Researcher: The target is a cupin domain protein from Gammaproteobacteria, annotated as (S)-ureidoglycine aminohydrolase: MAPERCLRGQPEQTLWNQFQDSTKQMLSGIWECTEGKWNADYSSKNEFCHILAGKVVLTDEAGGASTFSVGDSFVIPAGFVGTWEVLEPVRKLYVIVTPN

The starting binder is a nanobody, numbered sequentially along its chain: DVQLVESGGGLVQPGGSLRLSCAASGFTISDFATGWFRQAPGKEREFIGAIASRERLTYYAVSEKGRFTISRDNSKNTLYLQMNSLRPEDTAVYYCAAGRDDVLWFEEEDADYWGQGTLVTVSS

Computed backbone of the complex, before any changes:
Amino acid sequence: MAPERCLRGQPEQTLWNQFQDSTKQMLSGIWECTEGKWNADYSSKNEFCHILAGKVVLTDEAGGASTFSVGDSFVIPAGFVGTWEVLEPVRKLYVIVTPN
Amino acid sequence: DVQLVESGGGLVQPGGSLRLSCAASGFTISDFATGWFRQAPGKEREFIGAIASRERLTYYAVSEKGRFTISRDNSKNTLYLQMNSLRPEDTAVYYCAAGRDDVLWFEEEDADYWGQGTLVTVSS
């Protein structure tokens, strides 16, 4: 995320894109991020997440918060706008699908 | 004018390590997505990994997981590629590239500037 999207800390992301399909619409891999909080906008993508380590909170525009930790799976659908917060350094398996 | 100059290539034995440098001039490296590609003889150029512009995001191609590390030193305006556990199939010309767009998958067409390349040969 850009620095102006950060709400707390200086979270650093590392991504290993382990798969990209031939149309470049689907990406899959491992993501890691250090502690912090930022504004997130999923207007153009759907993302499946499986948490391998750490703890995160996603909060939607209405203030609804969901906490996820090791072993949890969830989908962030296209249209989600809100915040990501990393409470403990996180590792996540992801699948991102971006429509053309 | 904008220039990217790679250095640090050479001959290394299998299992060895090598660190490549890409010195940027004519622009501030953190204003761009910057990354590494390589081209083995007779093959198309392939993406290795990149660091997003001004963001704290680094991303890698699937084939390089765990062996290669990309870093950037903004005070030296320089991008690095640390390569460990090198194999003969890593033999290639390694290119540094810079582009203005931050994407999850940095394509050749996303690059506005290219270095001339540095040869890495992994051979017993």

How does it sit?

Modeller: All structures and outcomes here are a model's predictions, plausible but not confirmed by measurement. The binder's CDR2 and adjoining framework lie along the target strand from Gln13 to Asn17, pairing backbones through binder Arg56, Thr58 and Tyr60. Arg56 also forms a salt bridge with target Glu12. In CDR3, Leu104 and Trp105 rest against target Leu27, and Glu107 pairs with target Lys24.

Researcher: With that as the incumbent, what does R56Y+L57I+E107R do in the first round?

Modeller: It is predicted to weaken binding. The variant has no reliable placement, so I can only infer why. Tyrosine cannot keep the salt bridge to target Glu12, and arginine would bring a positive charge toward target Lys24.

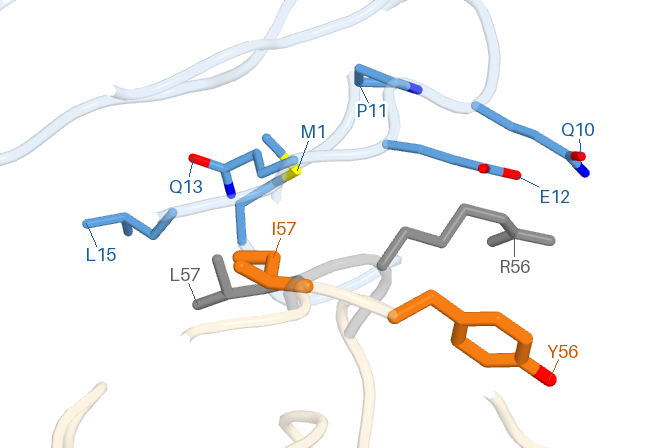
R56Y+L57I laid onto the earlier pose near target Gln10, Glu12, Gln13 and Leu15, with old side chains gray, new ones orange and target residues blue. Only one of the repeated predictions is pictured each time, with dashes for its possible hydrogen bonds; the text counts only contacts that most of the models share.

Researcher: What about T58H+L104F?

Modeller: That pair is predicted to be severely damaging. Binder Thr58 paired with the backbone of target Gln13 and Leu15, while binder Leu104 lay against target Leu27. Rings may fit these places poorly, though no dependable pose emerges to show it.

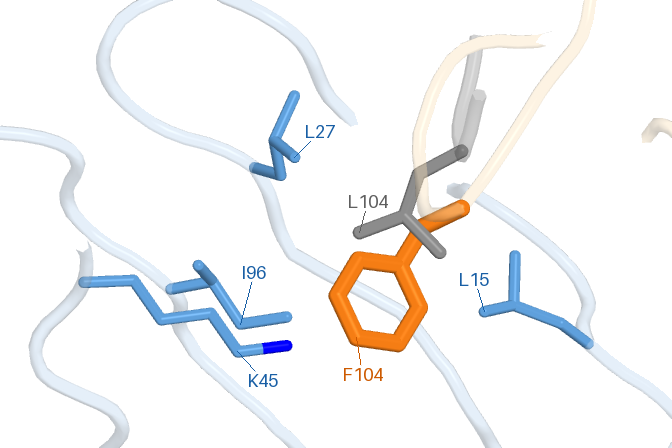
L104F with target Leu15, Leu27, Lys45 and Ile96.

Researcher: And T58V+E107L?

Modeller: Binding is predicted to weaken greatly, and the new contacts are uncertain. Valine keeps threonine's branched shape but lacks its hydroxyl, and leucine gives up the charge that paired with target Lys24. Their effects cannot be separated.

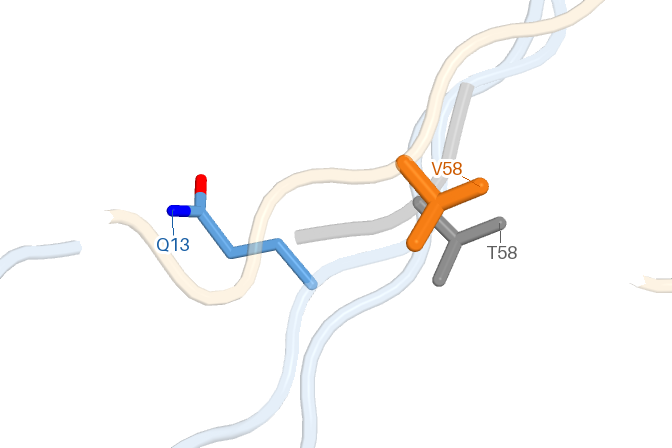
T58V beside target Gln13.

Researcher: How does W105T+E107G fare?

Modeller: It is predicted to be tolerated, with no real change, so the incumbent stays. Binder Trp105 covered target Asn17, Gln20 and Leu27, whereas threonine only grazes the first two. The bridge to target Lys24 goes, as does binder Leu104's backbone hydrogen bond to target Asn17. These CDR3 contacts seem dispensable.

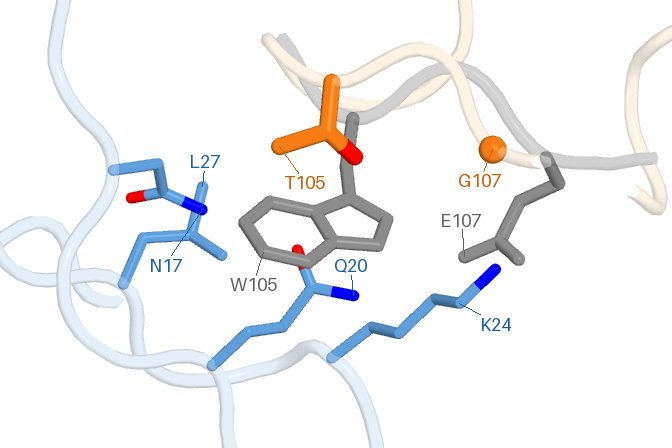
W105T+E107G with target Asn17, Gln20, Lys24 and Leu27.

Researcher: What comes of R56P+L104F?

Modeller: These mutations are predicted to be damaging, and leave the pose unresolved. Binder Arg56 held target Glu12 by charge and Gln13 through its backbone. Proline has neither a charge nor a backbone NH, so it could disturb both, although the phenylalanine may contribute too.

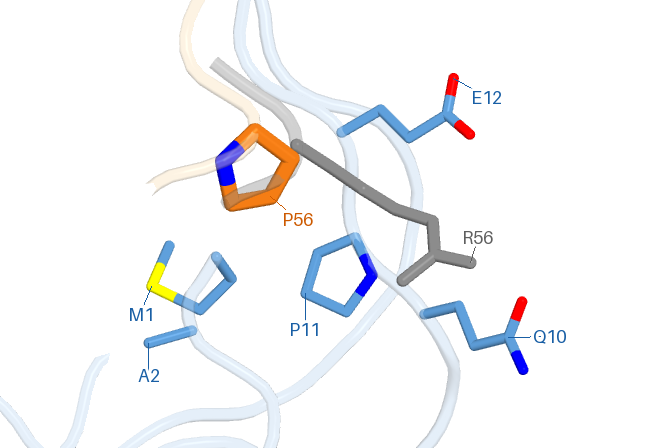
R56P near target Met1, Ala2, Gln10, Pro11 and Glu12.

Researcher: And a round with T58K+L104H?

Modeller: Weaker binding is predicted. Lysine replaces a strand-friendly threonine in the middle of the backbone pairing, and histidine offers a polar ring where leucine met target Leu27. Either could be costly, but the model cannot place this variant with confidence.

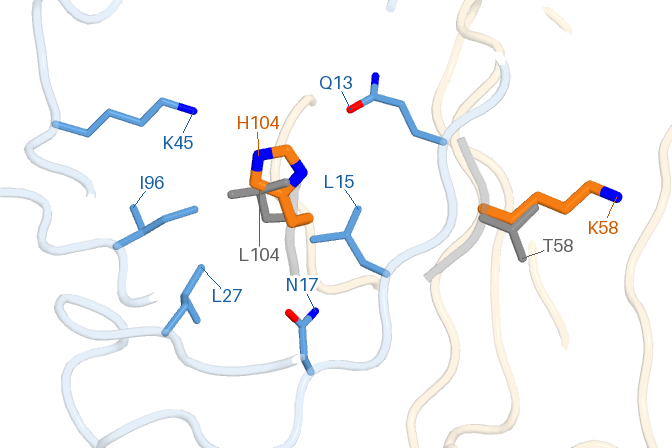
T58K+L104H with target Gln13, Leu15, Asn17 and Leu27.

Researcher: What does R54G+L104Y+W105Y do?

Modeller: It is predicted to weaken binding, with no trustworthy pose. Binder Arg54 only brushed target Pro3, and Trp105 has already looked replaceable. That casts suspicion on tyrosine beside target Leu27, though glycine could also loosen CDR2.

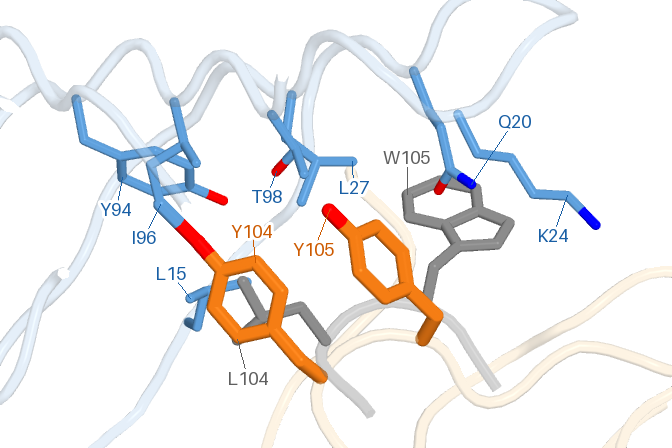
L104Y+W105Y with target Leu15, Gln20, Lys24 and Leu27.

Researcher: How about L57N+T58F?

Modeller: The prediction is heavily damaging. Binder Leu57 lay against target Gln13 and Leu15, and asparagine offers less nonpolar surface. Phenylalanine adds bulk next door. The strand pairing may suffer, but the new arrangement is unclear.

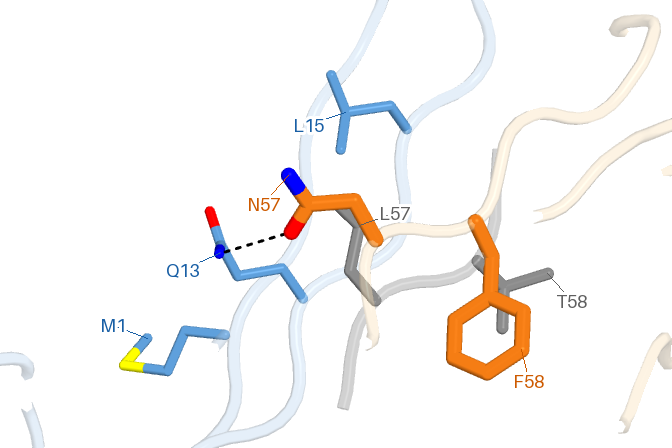
L57N+T58F with target Met1, Gln13 and Leu15.

Researcher: And S30Y+D102Q+W105V?

Modeller: This set is predicted to be advantageous, and it becomes the incumbent. In CDR1, Ser30 had no stable contact, while tyrosine just reaches target Pro3. Binder position 102 makes no lasting contact either way. Binder Val105 still meets target Gln20 and Leu27, though no longer Asn17. A compact hydrophobic group may suffice there, but no single mutation can take the credit.

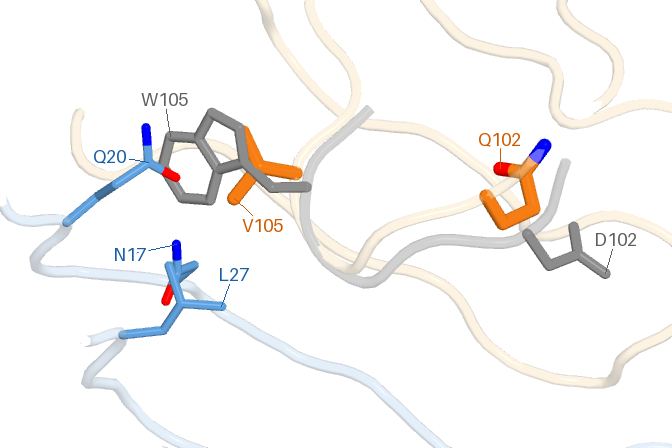
D102Q+W105V with target Asn17, Gln20 and Leu27.

Researcher: From that incumbent, what does L57W+E107W do?

Modeller: It is predicted to weaken binding sharply. Binder Glu107 had a hydrogen bond to target Gln20 as well as its bridge to Lys24, and binder Leu57 fitted against the target strand. The variant finds no convincing pose, perhaps because one or both tryptophans are too large.

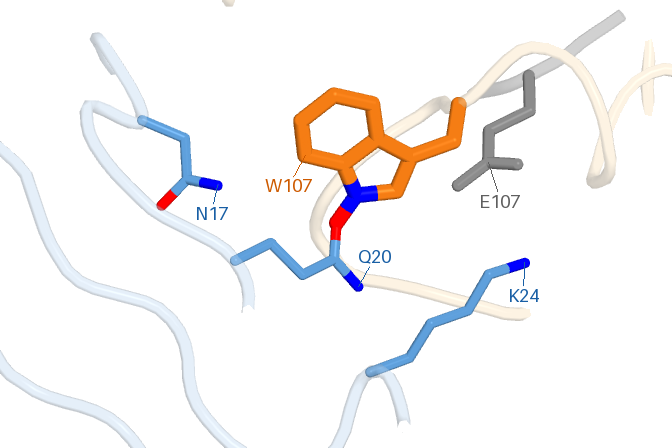
E107W with target Asn17, Gln20 and Lys24.

Researcher: What about L57D+T58L?

Modeller: That is predicted to be very damaging. Binder Asp57 gains hydrogen bonds to target Met1 and Gln13 but gives up leucine's contact with Leu15. Binder Leu58 keeps the backbone pairing and meets target Thr14, and binder Glu55 gains a bond to target Ala2. However, binder Arg56 loses its hold on target Gln10 and its backbone bond to Gln13. The new bonds apparently fail to repay that disruption.

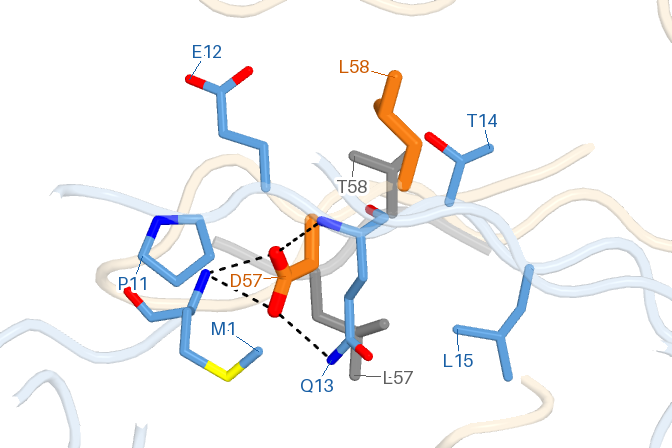
L57D+T58L with target Met1, Gln13, Thr14 and Leu15.

Researcher: How does A52I+V103T fare?

Modeller: It is predicted to strengthen binding greatly, and both mutations join the incumbent. Neither position touches the target steadily, before or after. Elsewhere, binder Arg54 gains a salt bridge to target Glu4, and binder Glu55 trades packing against target Met1 and Ala2 for hydrogen bonds to their backbone. Binder Leu57 comes off target Leu15. Isoleucine may reshape CDR2 from within, but the CDR3 threonine could matter as well.

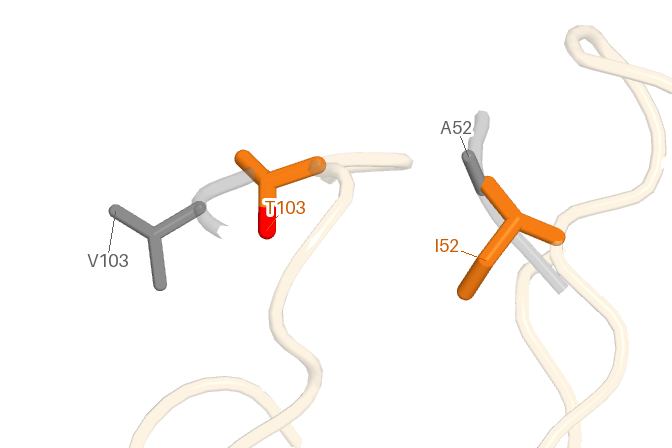
A52I+V103T, with no target residue close enough to draw.

Researcher: And F32Y+S53A+D101R?

Modeller: Much weaker binding is predicted, and the pose becomes uncertain. None of these binder residues had a stable target contact, so the contacts do not explain it. An effect on loop shape is possible.

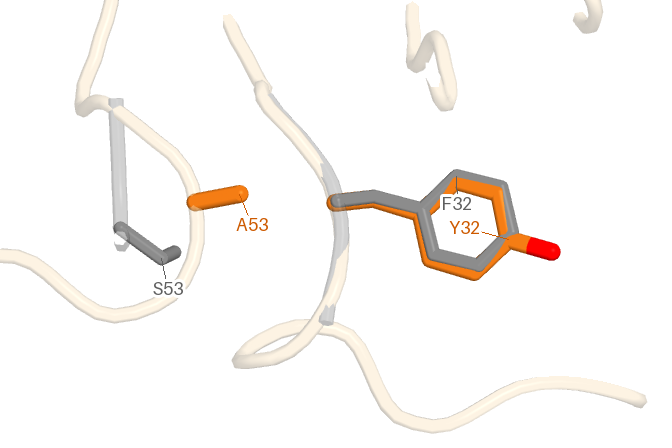
F32Y+S53A laid onto the earlier pose, with no target residue near enough to show.

Researcher: What comes of R54Y+T58N+Y59H?

Modeller: This round is predicted to be damaging. Binder Tyr54 lies along target Ala2, Pro3 and Glu4, replacing the salt bridge with a hydrogen bond. Binder Asn58 keeps its backbone bonds, and Glu107 gains a bond to target Gln20. But binder His59 retains only target Leu15, losing tyrosine's packing and hydrogen bond with Asn17, and binder Tyr60 loses its backbone bond there too. That end of the pairing may be fraying.

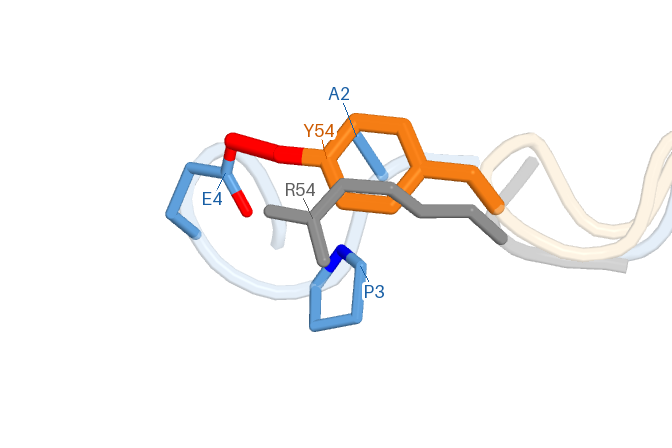
R54Y with target Ala2, Pro3 and Glu4.

Researcher: How about F32Y+E107D?

Modeller: The pair is predicted to be tolerated, about level with the incumbent, which stays. Binder position 32 still has no steady contact, and the shorter Asp107 loses the bridge to target Lys24. Again, that bridge seems to matter little.

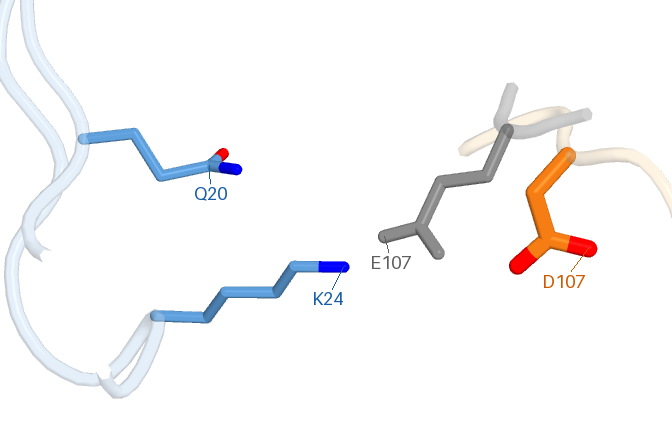
E107D with target Gln20 and Lys24.

Researcher: What does E55W+L57S+Y59Q do?

Modeller: Binding is predicted to weaken substantially. Binder Trp55 keeps backbone bonds to target Met1 and Gln13 but loses glutamate's salt bridge to Arg5. Binder Ser57 retains target Gln13 without Thr14, and binder Gln59 only skims target Leu15 and Asn17. Losing both charge pairing and packing probably accounts for it.

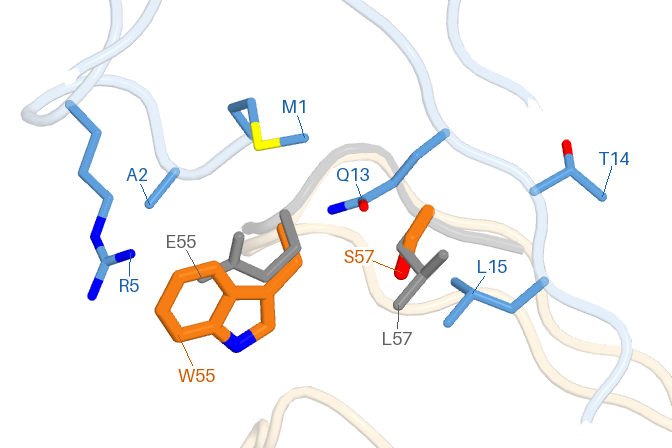
E55W+L57S with target Met1, Ala2, Arg5, Gln13 and Thr14.

Researcher: And E55D+R56K+T58V?

Modeller: These are predicted to be highly damaging, with no reliable placement. Binder Glu55 and Arg56 bridged to target Arg5 and Glu12, respectively. Both charges survive, so reach and hydrogen bond geometry may matter, although T58V also appeared in an earlier large setback.

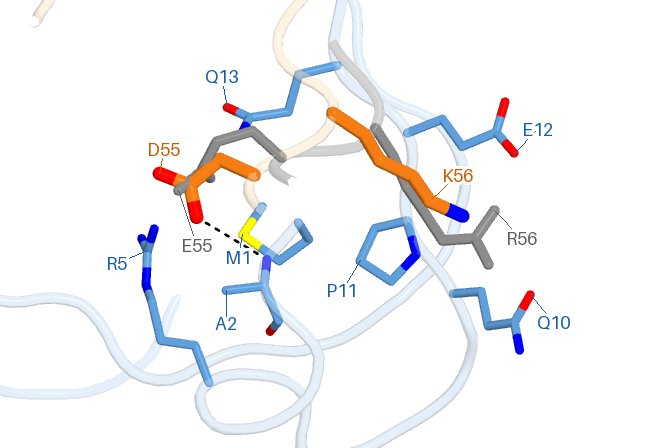
E55D+R56K with target Arg5, Gln10, Glu12 and Gln13.

Researcher: What about L57F+T58R+Y59F?

Modeller: It is predicted to weaken binding severely. Phenylalanine at binder position 59 lacks the hydroxyl that probably bonded to target Asn17, and the larger residues at 57 and 58 may crowd the target strand. Without a settled pose, that remains inference.

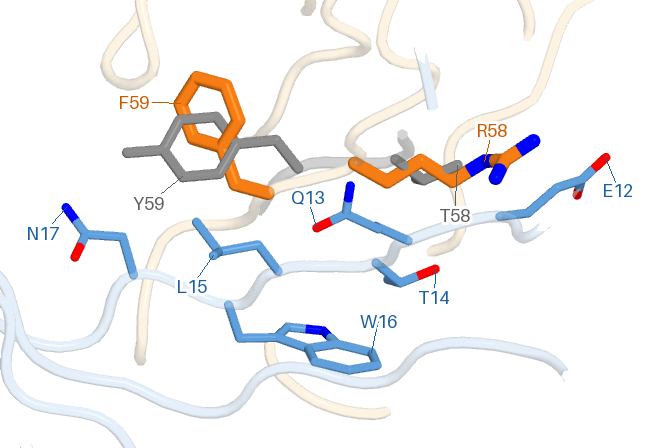
T58R+Y59F along target Glu12 through Asn17.

Researcher: Which design comes out best overall?

Modeller: The one carrying S30Y+A52I+D102Q+V103T+W105V, which has a confidently modelled interface and is predicted to bind far better than the start: DVQLVESGGGLVQPGGSLRLSCAASGFTIYDFATGWFRQAPGKEREFIGAIISRERLTYYAVSEKGRFTISRDNSKNTLYLQMNSLRPEDTAVYYCAAGRDQTLVFEEEDADYWGQGTLVTVSS

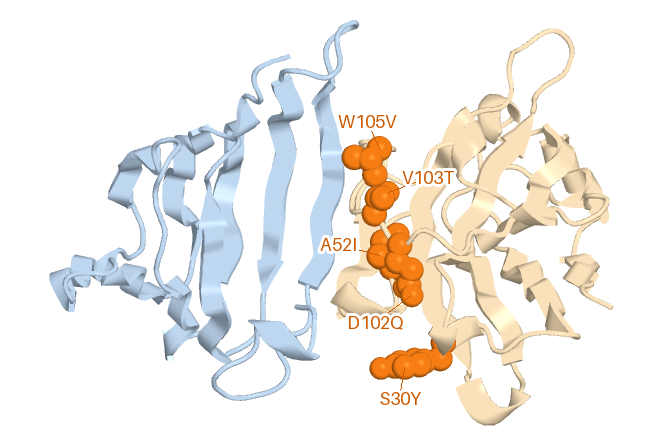
The whole final complex, with the target pale blue, the binder pale orange and side chains that differ from the start as orange spheres.

Researcher: What does this target want from a binder?

Modeller: The predictions favor backbone pairing with target Gln13, Leu15 and Asn17 through binder Arg56, Thr58 and Tyr60. Alongside it they favor long, complementary charged side chains: binder Arg54, Glu55 and Arg56 facing target Glu4, Arg5 and Glu12, respectively. Binder Leu57 supplies a medium-sized nonpolar surface, Tyr59 offers a ring and hydroxyl to target Leu15 and Asn17, and framework Tyr60 and Lys65 rest against target Trp16.

They favor leaving binder positions 55 to 59 alone, including the small threonine at 58, and avoiding rings at 104. Every such variant fares worse, though always with several mutations at once. CDR3 is otherwise more forgiving: smaller residues are accepted at 105, as are glycine and aspartate at 107, while arginine, leucine and tryptophan at 107 appear only in losing combinations. The predicted gains come from grouped changes outside the paired strand, the largest from binder Ile52 with Thr103, which appear to help other residues engage the target.